An aspartate on the face of a helix, with a leucine and an isoleucine beside it, marked the site on this target, the ATP synthase epsilon chain from Oceanirhabdus. The binder was a nanobody, numbered here sequentially along its chain. Nothing was measured at the bench: all structures and outcomes came from a model that predicts structures.

Target sequence: MREFNIKIISTQGTFMEDKIEEIKLKDLDGKFSILSNHEARVVFIVPCRGEVVRKSSRETLFLSFGILNVDENGDVLITCEACEWKKDIDINRSKKSKERALNRIDKNKDGIDIQRAEKALMRALARIESVS

Starting nanobody: QVQLQESGGGLVQAGGSLRLSCAASGTIPFILRMGWYRQAPGKERELVASINFKGSTEYADSVKGRFTISRDNAKNTVYLQMNSLKPEDTAVYYCAVRVIIVTGGIRSENYWGQGTQVTVSS

Predicted structure:
């Protein structure tokens, strides 16, 4: 497969900059992939288990809320809240975050606070999925 | 869709007991909290008792010590054991559940049963 350039930036700085064959992520409509020579577009990403595909390897990551941009050259820029490789995800912390989010949804009366807890649950569930 | 079926209501004399049941059926998402509310004629609907996914319970002050809520997670069913019933307990009792829906995103939703009449005569 042909490769394209990708850069992923999170709130912590540059997460990766590389040439890859495919990236698999998720938006509100479901899973999607970007390959070489993809037409230019903007995609809104939700917390998900993602996959970076190279010639001879595949690597699983967690990627949170963000924006993916494919430029006119087919190169990809992603800006997101957080990104973590599978090996760096703390599963026990992720399970605790899941429980905290569920408790906040259960006890919260304010619609804005409920929405924040729902987003936190999305992140926690996506991290847990990324290590499985 | 979650469908709720209440049972166990009826007519009972003061001092008596009833056990209400509410079974959830259909495509059932994660159940965060199950509970019972009641509405007497001319009054607003009020919480009677609820139990969350961790087993933590809440009771209205007026029923503490007389009513006990419990749930059977395997059957997706919640129970209300109502003892030492008083005429003031007369109402339509509604089952309610709060669920987490994970399709397309994360959101919580509430579902209500049709209600079951409890009448306590003196």
């Amino acid at each position: 497969m042909r490769e394209f350039n990708i850069k992923i930036i999170s709130t912590q700085g540059t997460f990766m900059e590389d040439k890859i064959e495919e990236i698999k992520l998720k938006d509100l409509d479901g899973k999607f992939s970007i390959l070489s020579n993809h037409e230019a577009r903007v995609v809104f990403i939700v917390p998900c288990r993602g996959e970076v595909v190279r010639k001879s390897s595949r690597e699983t990551l967690f990627l949170s809320f963000g924006i993916l941009n494919v430029d006119e050259n087919g190169d990809v820029l992603i800006t997101c809240e957080a990104c973590e490789w599978k090996k760096d995800i703390d599963i026990n912390r992720s399970k605790k975050s899941k429980e905290r989010a569920l408790n906040r949804i259960d006890k919260n009366k304010d619609g804005i606070d409920i929405q924040r807890a729902e987003k936190a649950l999305m992140r926690a569930l996506a991290r847990i999925e990324s290590v499985s | 869709q979650v469908q709720l079926q209440e049972s166990g209501g009826g007519l009972v004399q003061a001092g008596g007991s009833l056990r209400l049941s509410c079974a959830a059926s259909g495509t059932i998402p994660f159940i965060l909290r199950m509970g019972w509310y009641r509405q007497a004629p001319g009054k607003e609907r009020e919480l009677v008792a609820s139990i969350n996914f961790k087993g933590s319970t809440e009771y209205a002050d007026s029923v503490k010590g007389r009513f006990t809520i419990s749930r059977d997670n395997a059957k997706n069913t919640v129970y209300l054991q109502m003892n030492s019933l008083k005429p003031e307990d007369t109402a339509v009792y509604y089952c309610a559940v709060r669920v987490i829906i994970v399709t397309g995103g994360i959101r919580s939703e509430n579902y209500w049963g049709q209600g079951t009449q409890v009448t306590v005569s003196s």

In the starting complex, the nanobody's CDR1 and CDR2 loops gathered around that aspartate, D106, and the target's nearby L102 and E99. CDR3 ran from the target's I105 to a second helical stretch bearing E118, L121 and M122. Substitutions always refer to the nanobody, and each design was built on and compared with the current lead, initially the starting sequence.

## Design 1: R33T

R33 in CDR1 formed a salt bridge with the target's D106. With threonine there, predicted binding was sharply reduced, and the model could not place the nanobody reliably. A short, neutral side chain presumably lacked both the reach and the charge to pair with the aspartate.

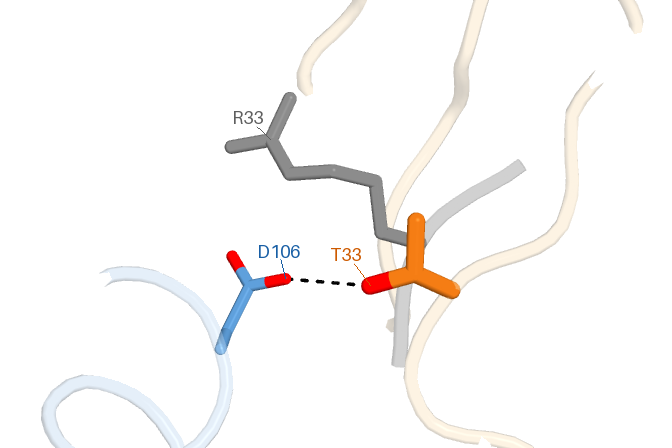
R33T beside the target's D106, with the old side chain in gray, the new one in orange and the target in blue. Each close-up shows one of several predicted models, with close polar atoms joined by dashes; a bond that most other predictions lack is treated as absent in the text.

## Design 2: R98K

R98 in CDR3 lay against the target's I105 and hydrogen-bonded to its backbone. Predicted binding was essentially unchanged, so the lead kept arginine. Lysine preserved the hydrogen bond without the packing, suggesting that the packing contributed little.

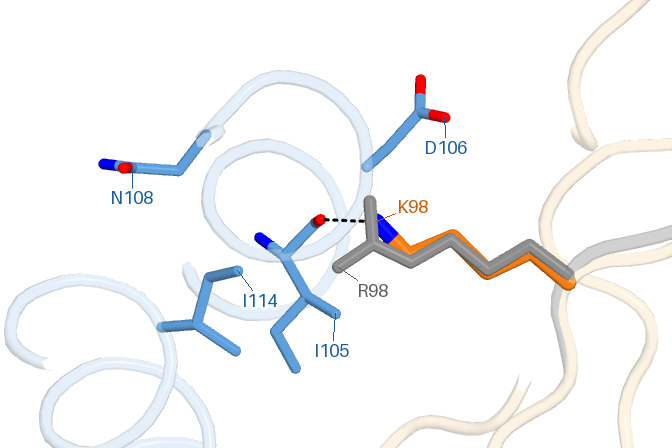
R98K near the target's I105, D106, N108 and I114.

## Design 3: L32Y/R98T

L32 in CDR1 rested on the target's L102, I105 and D106, while R98 bonded to the backbone of that isoleucine. The modelled interface deteriorated severely, leaving no dependable pose. Tyrosine may have been too bulky or threonine too short; the pair did not separate these explanations.

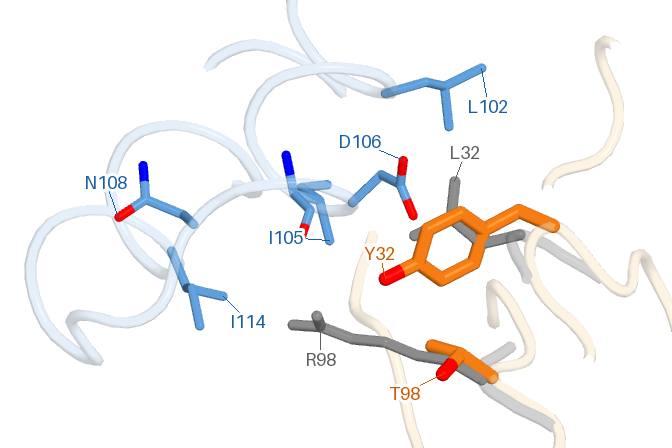
L32Y/R98T laid onto the lead's pose, near the target's L102, I105 and D106.

## Design 4: F53L

F53 in CDR2 packed against the target's L102. Exchanging it for leucine greatly reduced predicted binding. The new side chain made no consistent target contact, so hydrophobicity alone seemed insufficient without the ring's breadth and reach.

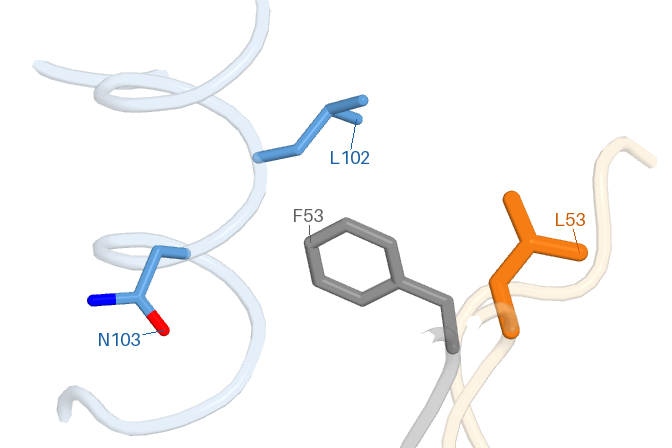
F53L beside the target's L102 and N103.

## Design 5: K54V

K54, also in CDR2, formed a salt bridge with the target's E99. The modelled interface deteriorated badly, and the nanobody's placement became uncertain. Valine probably could not replace a long, charged side chain facing this polar part of the helix.

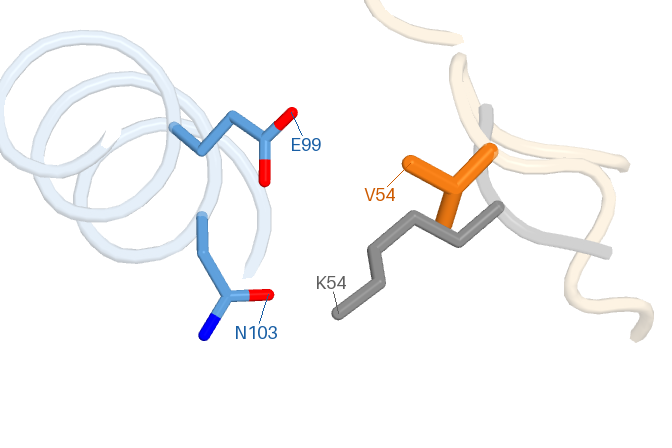
K54V near the target's E99 and N103.

## Design 6: F30V/F53H/G104L/I106M

F30 in CDR1 and F53 both contacted the target's L102. In CDR3, G104 grazed the target's L28, and I106 packed on its E118, L121 and M122. Predicted binding was strongly reduced, with no convincing pose. Losing both phenylalanines was a plausible cause, although no substitution was isolated.

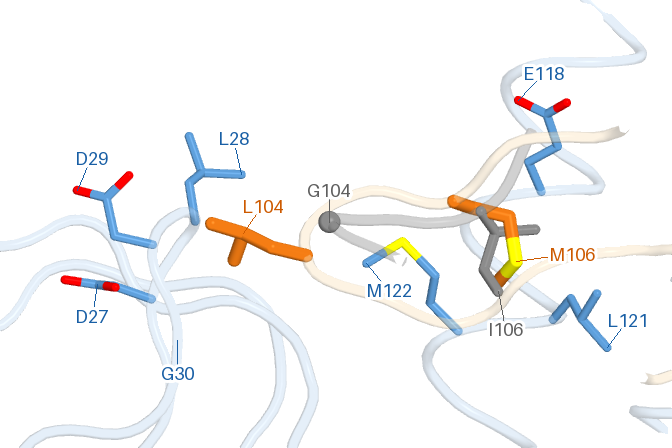
I106M and G104L near the target's L28, E118, L121 and M122.

## Design 7: R33K/F53Y

These conservative substitutions replaced R33, which paired with the target's D106, and F53, which covered its L102. The modelled interface deteriorated substantially. Yet K33 kept the salt bridge and bonded to the aspartate's backbone, while Y53 kept the packing and bonded to the target's E99. The contacts did not explain the loss.

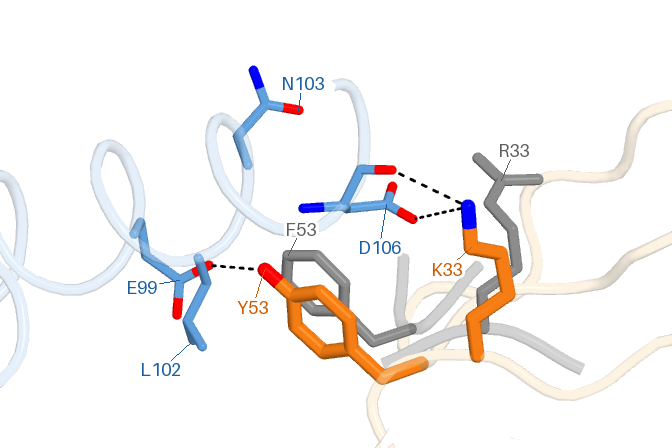
R33K/F53Y with the target's E99, L102, N103 and D106.

## Design 8: L32V/K54A/I106F/S108L

L32 lay on the target's L102, I105 and D106, and K54 paired with its E99. I106 met the target's E118, L121 and M122, while S108 in CDR3 hydrogen-bonded to E118 through backbone and side chain. Predicted binding was heavily reduced, and no reliable complex emerged. Lost polar contacts or crowding in CDR3 could each have contributed.

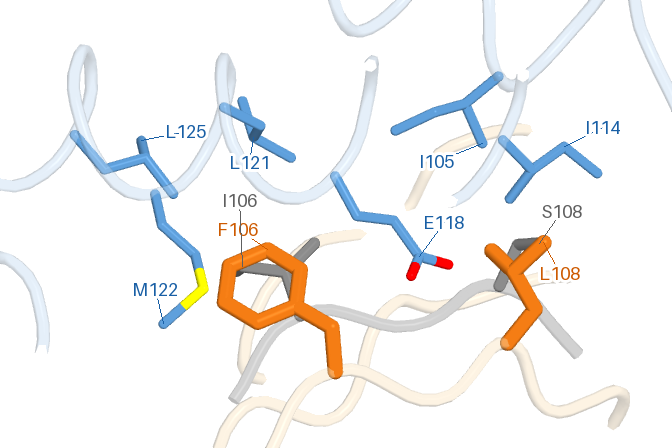
I106F and S108L near the target's I105, E118, L121 and M122.

## Design 9: I106V

The nanobody's I106 sat against the target's E118, L121 and M122. Shortening it to valine improved predicted binding, and this design became the current lead. V106 touched the same residues, so the reason was not evident; perhaps the smaller branched side chain fitted more comfortably.

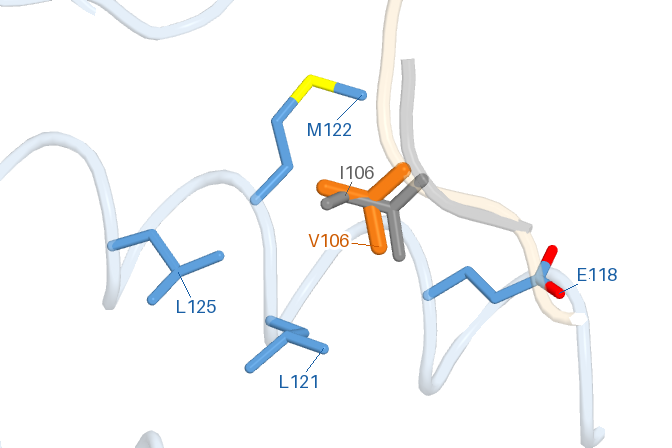
I106V against the target's E118, L121, M122 and L125.

## Design 10: R98G/V106H

In this lead, R98 only brushed the target's I105, N108 and I114, and V106 packed on its E118, L121 and M122. The modelled interface deteriorated drastically, without a trustworthy pose. Histidine may have been too large and polar for that patch, or glycine may have loosened CDR3.

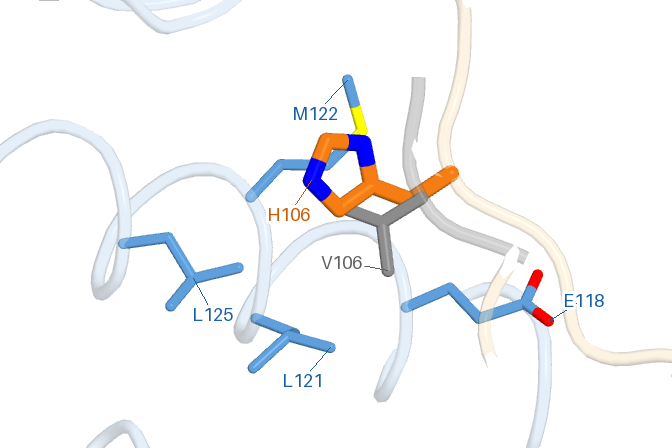
V106H near the target's E118, L121, M122 and L125.

## Design 11: K54G/G104F

K54 paired with the target's E99, whereas G104 scarcely reached its L28. Predicted binding was reduced. F104 packed on the target's L28, D29 and G30, and F53 gained contact with its N103, but G54 had no stable partner. I100 in CDR3 also left the target's L102, and S108 lost its backbone bond to E118. These losses apparently outweighed the new packing.

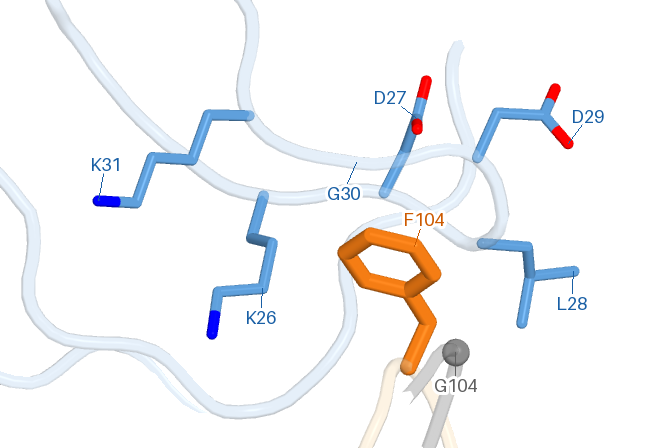
G104F beside the target's L28, D29 and G30.

## Design 12: S56E/G105L

S56 in CDR2 had no regular target contact, and G105 in CDR3 just skimmed the target's M122. The modelled interface improved, and both substitutions entered the lead.

The nanobody's L105 reached a hydrophobic cluster of target residues: L28, V46 and F65 from loops, together with M122. E56 formed a salt bridge with the target's K107, despite lying near the like-charged D106. Meanwhile, K54 traded its bridge to E99 for a hydrogen bond to the target's N103. Burying the leucine, adding the ion pair, or both could have produced the gain.

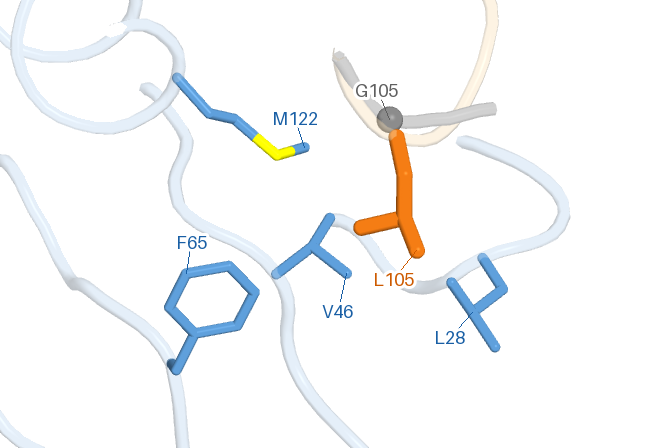
G105L among the target's L28, V46, F65 and M122.

## Design 13: L32V/T57I/R98K/V102R

L32 packed on the target's L102, I105 and D106, and T57 in CDR2 had no consistent partner. R98 lightly touched the target's I105, N108 and I114, as V102 in CDR3 did its L125. Predicted binding was improved, and all four substitutions were carried forward.

The nanobody's R102 lay along the target's L125 and formed a salt bridge with E129, a natural use of arginine's long stem and charged tip. K98 bonded to the backbone of the target's I105, V32 packed only on its D106, and I57 remained unengaged. V106 lost contact with the target's E118. The new ion pair was a plausible contributor, but was never tested alone.

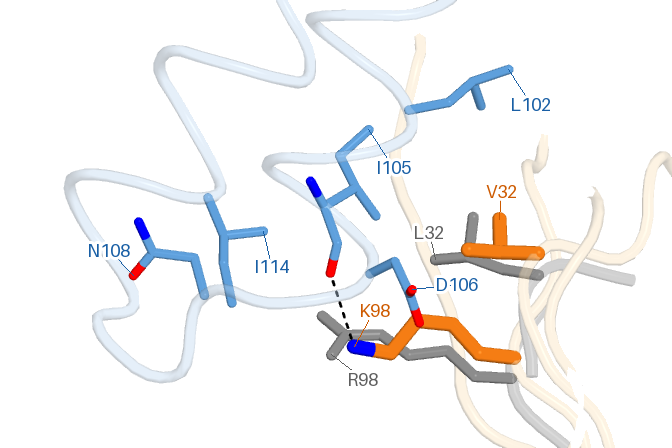
L32V and R98K near the target's L102, I105 and D106.

## Design 14: R107P

The nanobody's R107 in CDR3 made only glancing contact with the target's E118. With proline, predicted binding was greatly reduced. P107 was equally peripheral, and F53 gained the target's N103, but I100 lost the target's L102 and V106 lost its L121. Proline's constrained backbone probably shifted the loop.

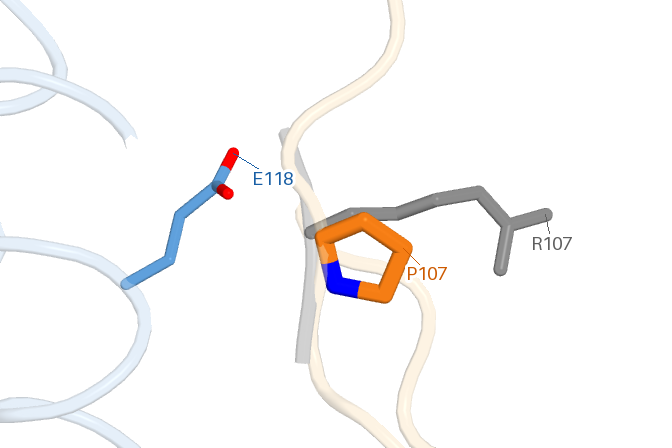
R107P beside the target's E118.

## Design 15: K54H/S108K

K54 now engaged both E99 and N103 on the target, and S108 hydrogen-bonded to its E118. The modelled interface deteriorated. H54 kept only a hydrogen bond to E99. K108 packed on the target's I105 and retained the backbone bond to E118, but formed no salt bridge. The nanobody's L105 also lost the target's F65. Small contact gains at K98 and V106 evidently did not compensate.

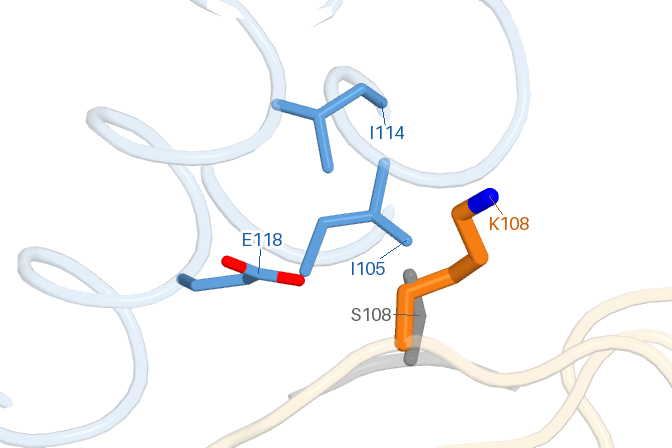
S108K near the target's I105, I114 and E118.

## Design 16: R33Y/F53G/G104R/S108Y

R33, F53 and S108 engaged the target's D106, L102 and E118, respectively, while G104 lay at the edge of its L28 and M122. Predicted binding was severely reduced, and the model settled on no credible arrangement. Several established contacts had been altered together, so no single cause could be assigned.

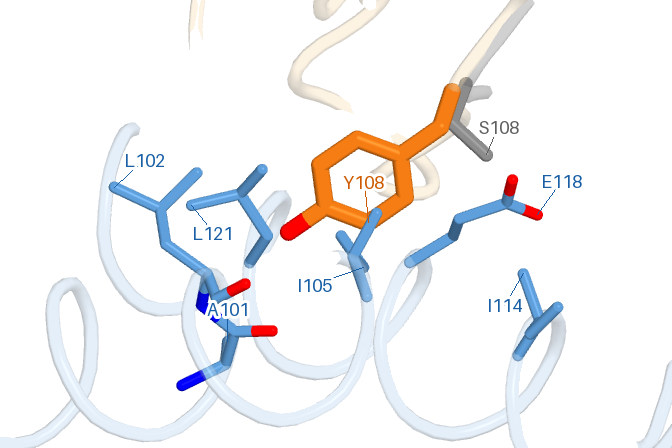
S108Y laid onto the lead's pose, near the target's I105, I114, E118 and L121.

## Design 17: S108D

S108 used both its hydroxyl and its backbone to bond with the target's E118. Aspartate made the modelled interface deteriorate sharply. D108 kept the backbone bond and packed on the target's I105, but put a negative charge beside E118, and the nanobody's L105 again lost F65. Repulsion probably compounded the loss of the hydroxyl's hydrogen bond.

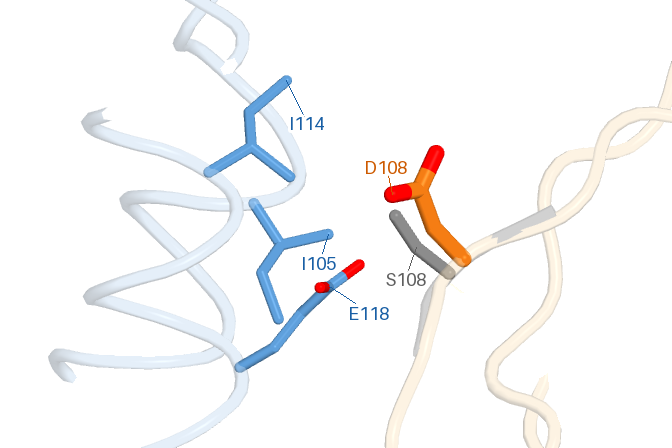
S108D near the target's I105, I114 and E118.

## Design 18: N52R/F53V/K98M/V106N

N52 in CDR2 hydrogen-bonded to the target's D106, and K98 to the backbone of its I105. F53 packed on the target's L102, and V106 on its L121 and M122. Predicted binding was drastically reduced, with the pose left unresolved. Polar and hydrophobic contacts had both been disturbed, and their effects could not be separated.

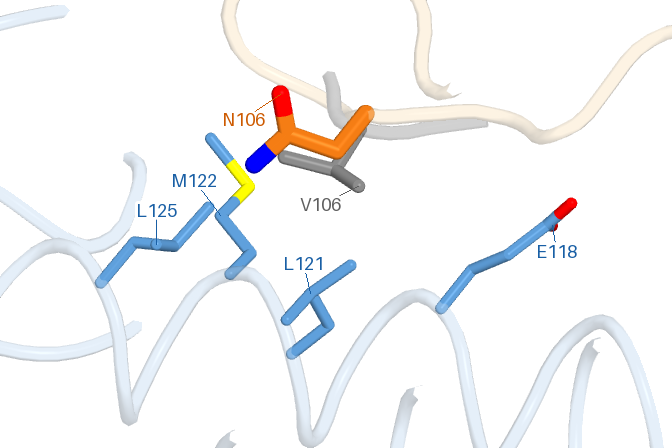
V106N laid onto the lead's pose, near the target's E118, L121, M122 and L125.

## What the target wanted

Design 13 was the best overall, with a confidently modelled interface and much improved predicted binding relative to the start. It carried L32V, S56E, T57I, R98K, V102R, G105L and I106V.

Final nanobody: QVQLQESGGGLVQAGGSLRLSCAASGTIPFIVRMGWYRQAPGKERELVASINFKGEIEYADSVKGRFTISRDNAKNTVYLQMNSLKPEDTAVYYCAVKVIIRTGLVRSENYWGQGTQVTVSS

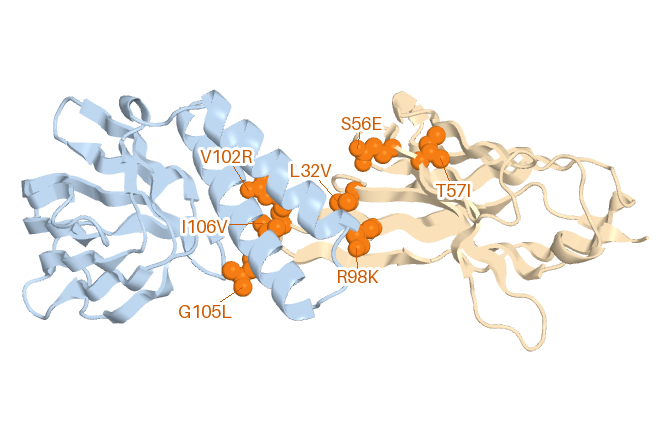
The final complex, with the target in pale blue, the nanobody in pale orange and the substituted side chains as orange spheres.

Around the target's D106, L102 and E99, the predictions favored arginine at nanobody position 33, phenylalanine at 53 and lysine at 54. F30 and N52 completed this patch, though neither was changed alone. Either lysine or arginine served at 98, by the backbone of the target's I105.

Along CDR3, they favored a compact valine at 106 against the target's L121 and M122, and serine at 108 for its E118. Leucine at 105 in the hydrophobic cluster, glutamate at 56 facing the target's K107, and arginine at 102 facing its E129 were supported only in combination with other substitutions.

The predictions argued against short side chains at nanobody positions 33 and 54, loss of the ring at 53, proline at 107, and a negative charge at 108 beside the target's E118.